# Antibody Fv variants against a Frankiaceae pyrophosphorylase

The target was a pyrophosphorylase from Frankiaceae, possibly a single domain of it. Its site was a helical surface mixing hydrophobic side chains with histidines and other polar residues.

Target: MRTVTTPAAMQAAARMGQLLPGLQTTAMNLINHGNTLADPRNWEGPKAQIFRGQIWPEVQHALTDLHSNLTELARGITEINRRTAAAGS

Starting Fv: VH: QVQLQQSGPRLVRPSQTLSLTCAISGDVFSFLILIRSWIRQSPSRGLEWLGRTYQNSKWYDDYAVSVKSRITVNPDTSRNQFTLQLNSVTPEDTALYYCARGSGFEYRRIRFFDYWGQGTLVTVSS VL: QSALTQPASVSGSPGQSITISCTGTSSDIGGNNSVSWYQQHPDKAPKVLLYEVKYRASGVSSRFSGSKSGNTASLTISGLQAEDQADYHCSSYDSSYNAVFGGGTKLTVL

Predicted complex (target, then binder):
């Protein structure tokens, strides 16, 4: 299979790469705040128990999967940019 | 994908320092807390966690009680590496040494080790 | 001595289900849900199968499942296959936040 890279694909890869740092920061902030809410010293009660026992663990699992997928996406973006630079488009 | 590549000598004399390096590649993006750890394996002890280093505004480390007087784990962020130094080794330190990356949502507790180095069999003998 | 107790060996035939136990104390297995399981083939590094008791790592077959009751965590492998023959290690954290491992279980597929 031959490789075809258009200007639109190069621009999309570059723009996706620019978005990743902001996404990283947002995810890290969400994790920090969720950990605060999951701490019974900060929040306790029936709803807090549901959050730390059910909601937050499932969110953490989803974030673990997202982290794996975004790691692969970031690697793929780096590869597209490397191939584009080598081809001199 | 993330890869951990180990390097370092395989034979160390008693009383000397065992030094190993772990280089990480392919981790161009992360929002989980990443914890750099060393683990060793021997027939008599199985898998044994030795220590970790991690960054939370500054670098922190924690070491297993059994080795904490002799161990240092150092990060090198410029080369995306981290090292193990284990001082004053004896034949009891002979083992297969692994570096591993832990992922977690808390700085002091690794939830699992998602990537492991290839292992380095270190023999301590005269 | 391993901090967590696993059977030294288990065996099963292709297609069967087997369960490997990992027993600790109230200060490790009983005290937290940070239980993970690793598969290790001969001459290979361990590879994570499960984390947080029951969640499968990316790419791990649904034939692997996990549970915990009291101070004992369990790994169940259903539909046993020849490539499942390996060593299996459990892990948790103690009250001082040190990672602790089981002694490992050698699974033989007959």
């Amino acid at each position: 299979m031959r490789t075809v890279t258009t200007p639109a694909a190069m621009q999309a890869a570059a723009r996706m790469g620019q978005l990743l740092p902001g996404l990283q920061t947002t995810a890290m902030n969400l994790i920090n705040h969720g950990n605060t809410l999951a701490d019974p010293r900060n929040w306790e009660g029936p709803k807090a128990q549901i959050f730390r026992g059910q909601i937050w663990p499932e969110v953490q699992h989803a974030l673990t999967d997202l982290h794996s997928n975004l790691t692969e996406l970031a690697r793929g973006i780096t590869e597209i940019n490397r191939r584009t630079a080598a081809a001199g488009s | 994908q993330v890869q951990l590549q180990q390097s370092g000598p395989r034979l160390v004399r008693p009383s000397q320092t065992l030094s190993l390096t772990c280089a990480i590649s392919g981790d161009v993006f992360s929002f989980l807390i990443l914890i750099r750890s060393w683990i060793r394996q021997s027939p008599s002890r199985g898998l044994e966690w030795l220590g970790r280093t991690y960054q939370n505004s500054k670098w922190y480390d924690d070491y297993a009680v059994s080795v904490k007087s002799r161990i240092t784990v150092n990060p090198d962020t410029s080369r995306n590496q981290f090292t193990l130094q284990l001082n004053s080794v004896t034949p009891e330190d002979t083992a297969l040494y692994y570096c591993a990356r832990g992922s977690g949502f808390e700085y002091r507790r690794i939830r699992f080790f998602d990537y492991w180095g290839q292992g380095t069999l270190v023999t301590v003998s005269s | 001595q391993s901090a967590l107790t696993q059977p030294a060996s288990v065996s099963g035939s292709p297609g069967q289900s087997i369960t490997i136990s990992c027993t600790g104390t109230s200060s490790d297995i009983g005290g937290n849900n940070s239980v993970s399981w690793y598969q290790q083939h001969p001459d290979k590094a361990p590879k994570v199968l499960l984390y947080e008791v029951k969640y499968r790592a990316s790419g791990v077959s649904s034939r692997f499942s996990g549970s915990k009751s009291g101070n004992t965590a369990s790994l169940t492998i259903s539909g046993l296959q020849a490539e499942d023959q390996a060593d299996y290690h459990c892990s948790s954290y103690d009250s001082s936040y040190n990672a602790v491992f089981g002694g490992g279980t050698k699974l033989t597929v007959l």

All structures and binding effects here were computed, and none was tested experimentally. Numbering runs sequentially along each chain, and "the template" means the best design so far.

## 1. Heavy G26A, light Y55L

Heavy G26A with light Y55L rendered the Fv a weaker predicted binder. Light Tyr55 had hydrogen-bonded to target Glu58 and rested against His61, whereas heavy Gly26 had no stable contact. The variant could not be placed reliably, but leucine's missing hydroxyl was a plausible cause.

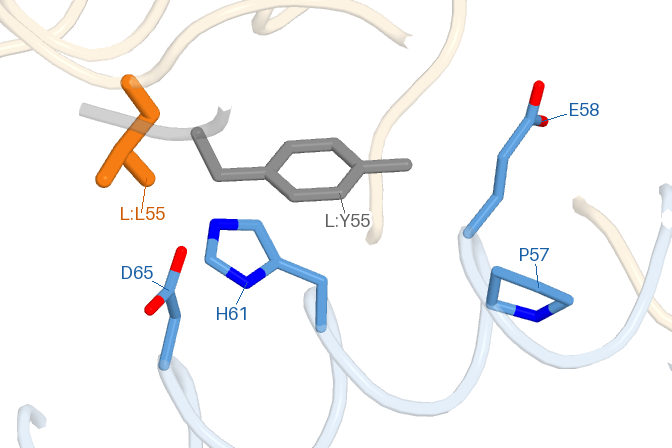
Light Y55L near target Glu58 and His61, with the old side chain gray, the new one orange and target residues blue. Throughout, dashed lines are the polar contacts of just the one model drawn; the discussion ignores those that don't recur across predictions.

## 2. Heavy R101P, light Y55P

Heavy R101P plus light Y55P underperformed the template in prediction. Heavy Arg101 had only grazed target His67, while proline at light 55 could not donate a hydrogen bond to target Glu58. No dependable complex emerged, and either proline may also have distorted its loop.

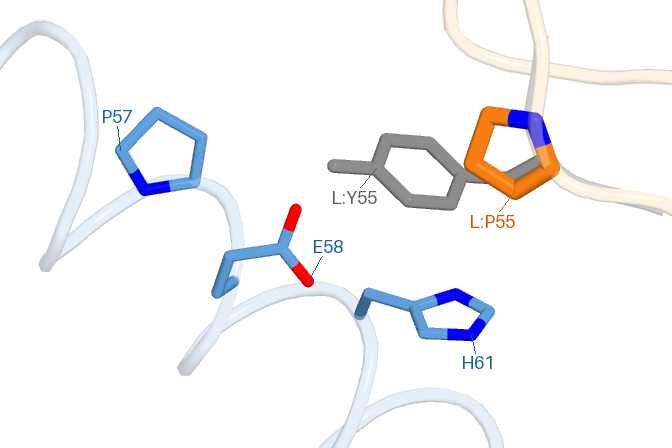
Light Y55P overlaid on the template pose near target Glu58 and His61.

## 3. Heavy Q55Y, light N98R

Once heavy Q55Y and light N98R were made, the Fv was predicted to grip more tightly. Neither position, in CDR-H2 and CDR-L3 respectively, touched the target consistently before or after, so the contacts did not explain the gain. This variant became the template.

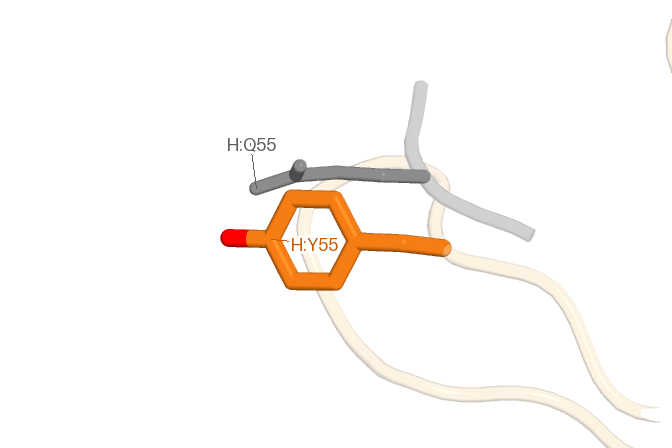
Heavy Q55Y, with no target residue close enough to draw.

## 4. Heavy F31W, light S58T

After heavy F31W and light S58T, modelled binding deteriorated sharply. Heavy Phe31 had nestled among target Gln24, Ala27, Ile31, Leu63, Leu66 and His67, while light Ser58 had no regular contact. The new geometry was uncertain, but tryptophan may have been too bulky for that space between helices.

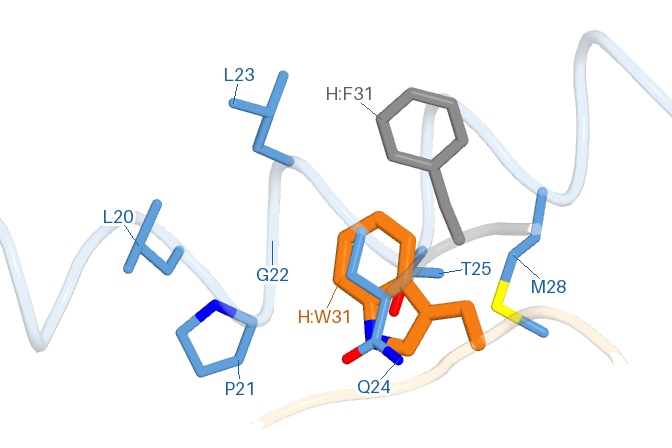
Heavy F31W overlaid on the template pose near target Leu20, Gln24 and Met28.

## 5. Heavy F105L, heavy E106F

With heavy F105L and E106F, the Fv was expected to bind much less tightly. Heavy Phe105 had covered target Ile31, Gln60 and Leu63 and made a backbone hydrogen bond to Asn35, which heavy Glu106 merely brushed. No reliable pose resulted, suggesting that a ring one position along could not replace the original.

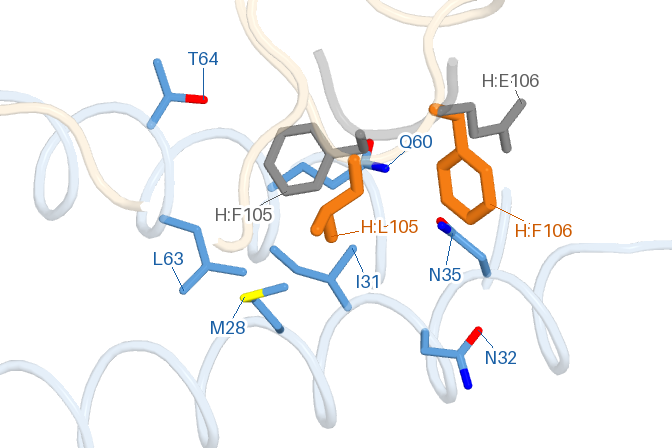
Heavy F105L and E106F overlaid on the template pose near target Ile31, Asn35 and Gln60.

## 6. Heavy L32P, heavy S103N

Heavy L32P with S103N made the Fv a far weaker predicted binder. Heavy Leu32 had leaned on target His67, while heavy Ser103 had no persistent contact. Proline may have bent CDR-H1 beside heavy Phe31, though the model was too uncertain to show this.

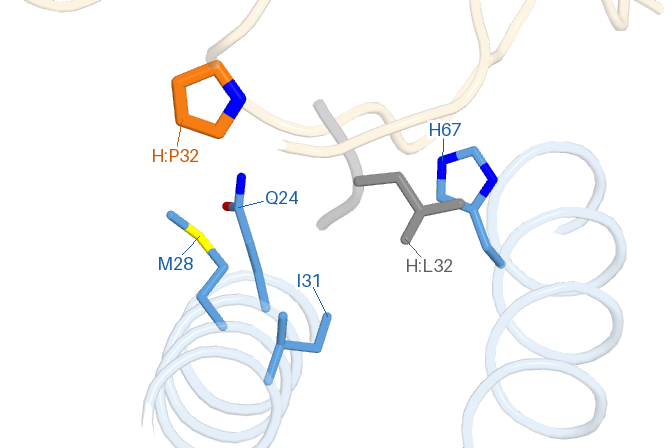
Heavy L32P overlaid on the template pose near target Ile31 and His67.

## 7. Heavy F31I, light Y55R

Heavy F31I plus light Y55R fell far below the template in prediction. Both removed aromatic contacts, and the Fv could not be placed with confidence. Branched isoleucine probably fitted poorly among target Ala27, Leu63 and Leu66, and arginine's charge, although complementary to target Glu58, did not rescue the pair.

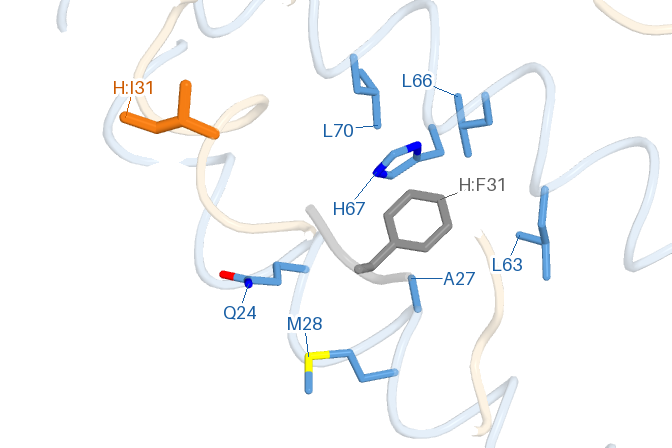
Heavy F31I overlaid on the template pose near target Ala27, Leu63 and Leu66.

## 8. Heavy F31P, light Y55H

Once heavy F31P and light Y55H were made, the predicted grip was much looser. Proline lacked the broad ring that had lain between the target helices, and histidine may have been too short to reach target Glu58. Without a trustworthy pose, both explanations remained inferences.

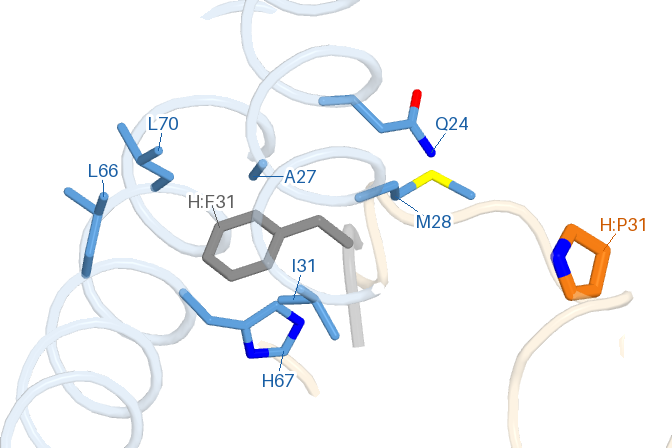
Heavy F31P overlaid on the template pose near target Ala27, Ile31 and Leu66.

## 9. Heavy V28G, heavy L32V

After heavy V28G and L32V, computed binding deteriorated greatly. Heavy Val28 had lain against target Ala74 and Arg75, and heavy Leu32 against target His67. Trimming both probably cost packing along CDR-H1, and glycine may have loosened the loop, but no clear pose emerged.

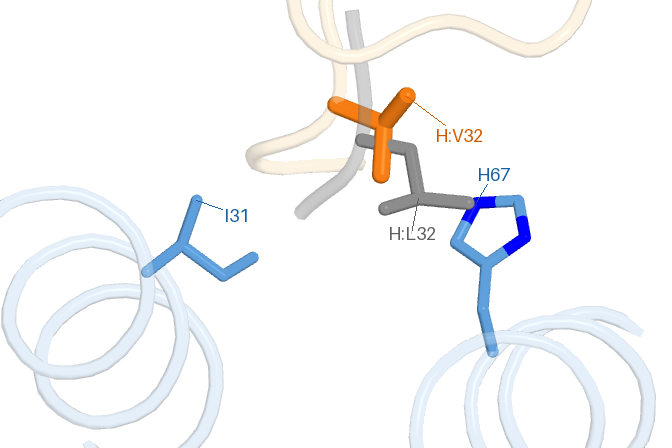
Heavy L32V overlaid on the template pose near target Ile31 and His67.

## 10. Heavy S30N, light D28N

With heavy S30N and light D28N, the Fv was expected to bind less tightly. Heavy Asn30 kept serine's backbone hydrogen bond to target Gln24 and its hydrogen bond to His67, and light 28 still had no stable contact. However, heavy Phe29 lost its packing against target Ala74, perhaps because the larger neighbour nudged the loop.

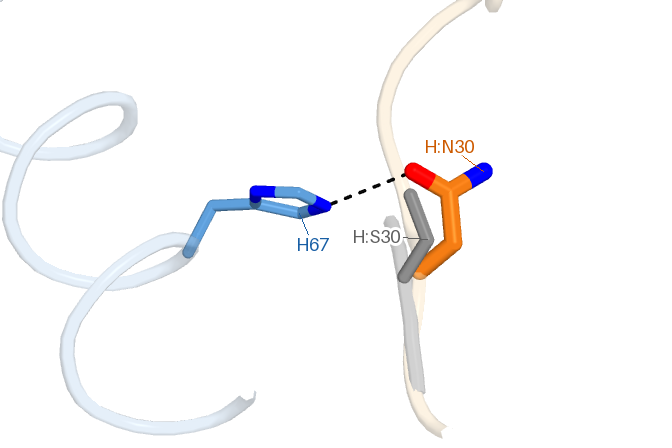
Heavy S30N beside target His67.

## 11. Heavy F31N, heavy F105N

Heavy F31N with F105N rendered predicted binding far weaker. Both rings had touched target Ile31 and Leu63, bringing CDR-H1 and CDR-H3 onto one hydrophobic patch. Small polar asparagines probably could not cover it, and the variant had no dependable placement.

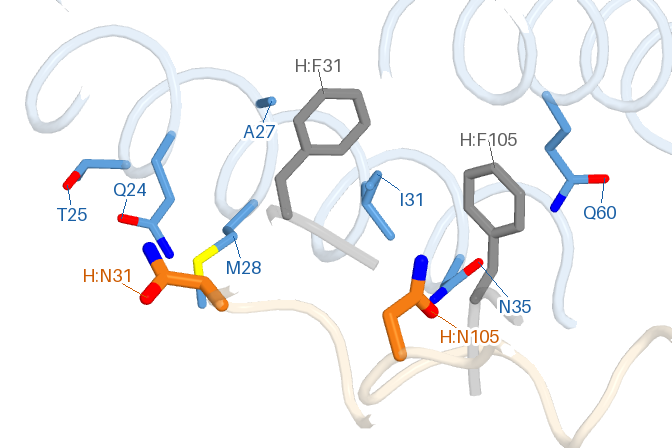
Heavy F31N and F105N overlaid on the template pose near target Ala27, Ile31 and Asn35.

## 12. Heavy V28N, light Y55R

Heavy V28N plus light Y55R underperformed the template by a wide predicted margin. A polar amide replaced the valine against target Ala74 and Arg75, and flexible arginine replaced the ring against target Glu58 and His61. Either could have weakened packing, though the resulting geometry was unresolved.

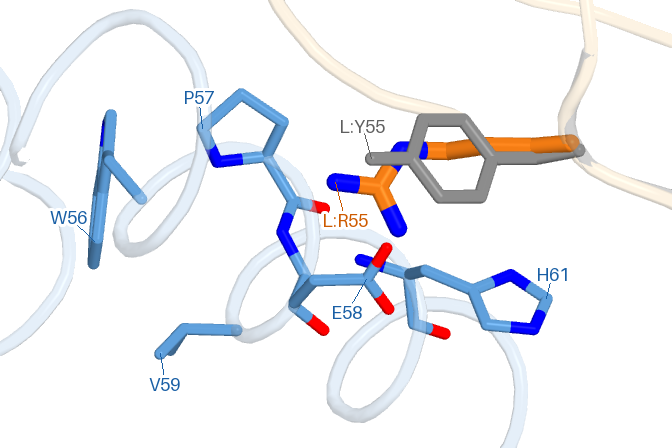
Light Y55R overlaid on the template pose near target Pro57, Glu58 and His61.

## 13. Heavy F105S, light Y55H

Once heavy F105S and light Y55H were made, the modelled grip loosened greatly. Serine could in principle keep the backbone bond to target Asn35, but offered little surface to Ile31 and Leu63. Histidine may also have lost the bond to target Glu58, although no reliable structure confirmed this.

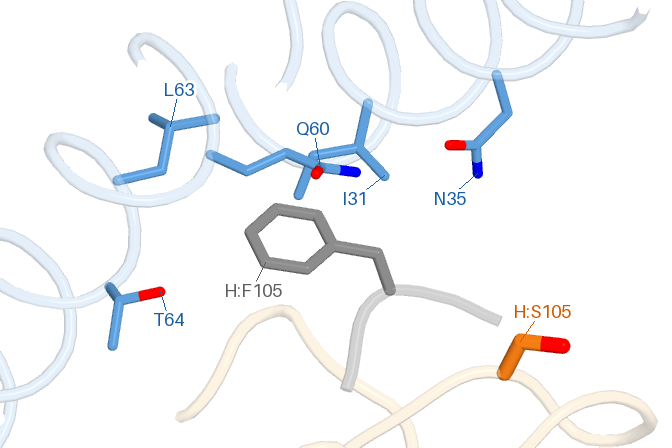
Heavy F105S overlaid on the template pose near target Ile31, Asn35 and Leu63.

## 14. Heavy S103I, light Y93L

After heavy S103I and light Y93L, predicted binding improved greatly. Neither position held a lasting target contact before or after, but heavy Arg111 switched its hydrogen bond from target Thr64 to Gln60. The substitutions may have reshaped CDR-H3, though direct contacts did not explain so large a gain. Both were carried into the new template.

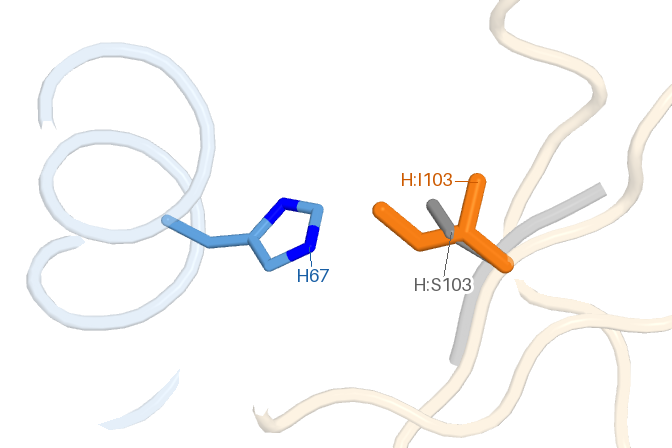
Heavy S103I near target His67.

## 15. Heavy F29S, heavy R111Y

With heavy F29S and R111Y, the Fv was expected to bind far less tightly. Heavy Phe29 had contacted target Leu20, Gln24, Leu70 and Ala74, and heavy Arg111 had hydrogen-bonded to target Gln60. Serine probably left that largely hydrophobic patch uncovered, but the pose was uncertain and the two effects could not be separated.

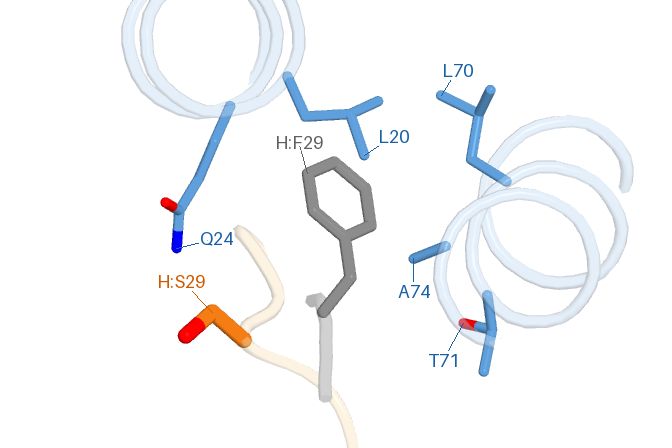
Heavy F29S overlaid on the template pose near target Leu20, Leu70 and Ala74.

## 16. Light Y51N, light S58Q

Light Y51N with S58Q made the Fv a stronger predicted binder. Light Ser58 had only skimmed target Asp65, Ser68 and Asn69, whereas the longer glutamine hydrogen-bonded to Ser68 and Asn69. In the framework, light Asn51 gave up tyrosine's hydrogen bond to target His61 and its packing against Thr64, and heavy Arg111 lost its bond to target Gln60. The new bonds plausibly outweighed those losses, though neither substitution was tried alone. This variant became the template.

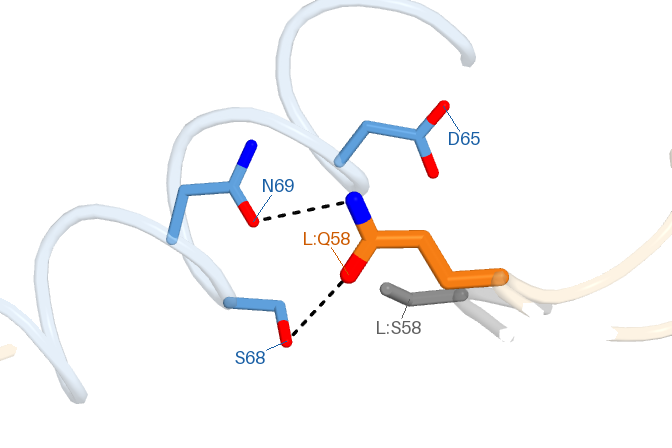
Light S58Q near target Asp65, Ser68 and Asn69.

## 17. Heavy L32D, light R56Q

Heavy L32D plus light R56Q ranked far below the template in predicted binding. Heavy Leu32 had sat against target His67, while light Arg56 scarcely reached target His61. No convincing complex was obtained, possibly because a carboxylate was costly to bury beside the hydrophobic patch.

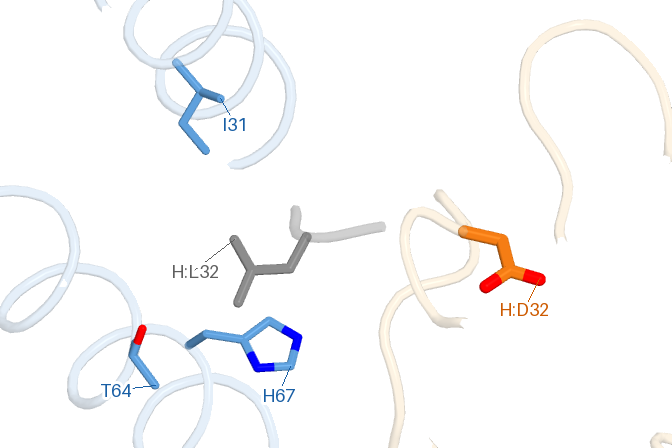
Heavy L32D overlaid on the template pose near target Ile31, Thr64 and His67.

## The best design and what the predictions favored

Variant 16 was best overall, far ahead of the start in predicted binding and with a confidently modelled interface. It carried heavy Q55Y and S103I, plus light Y51N, S58Q, Y93L and N98R.

Final Fv: VH: QVQLQQSGPRLVRPSQTLSLTCAISGDVFSFLILIRSWIRQSPSRGLEWLGRTYYNSKWYDDYAVSVKSRITVNPDTSRNQFTLQLNSVTPEDTALYYCARGIGFEYRRIRFFDYWGQGTLVTVSS VL: QSALTQPASVSGSPGQSITISCTGTSSDIGGNNSVSWYQQHPDKAPKVLLNEVKYRAQGVSSRFSGSKSGNTASLTISGLQAEDQADYHCSSLDSSYRAVFGGGTKLTVL

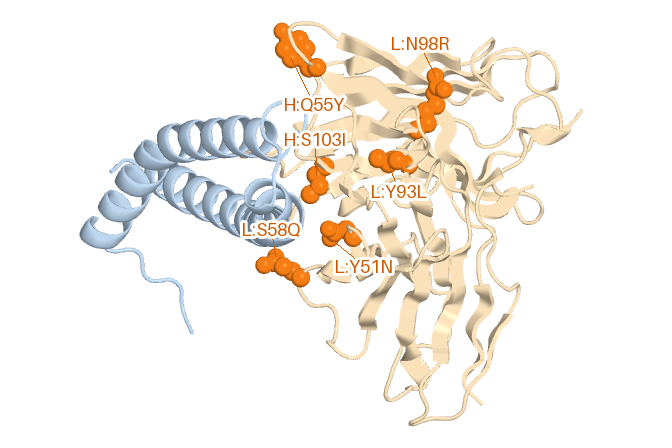
The final complex, with the target pale blue, the binder pale orange and side chains that differ from the start as orange spheres.

The predictions favored phenylalanines at heavy 29, 31 and 105 over the target's hydrophobic patches, flanked by aliphatic heavy Val28 and Leu32 and a small hydrogen-bonding serine at heavy 30. On the polar side, they favored light Tyr55 against target Glu58 and His61, and light Gln58 reaching target Ser68 and Asn69. The pairs heavy Tyr55 with light Arg98 and heavy Ile103 with light Leu93 also helped, without stable target contacts.

They disfavored variants that resized or replaced the three phenylalanines, removed light Tyr55, or put proline, glycine or polar residues at the hydrophobic positions of CDR-H1. Because every variant changed two residues, these single-position preferences remained inferences.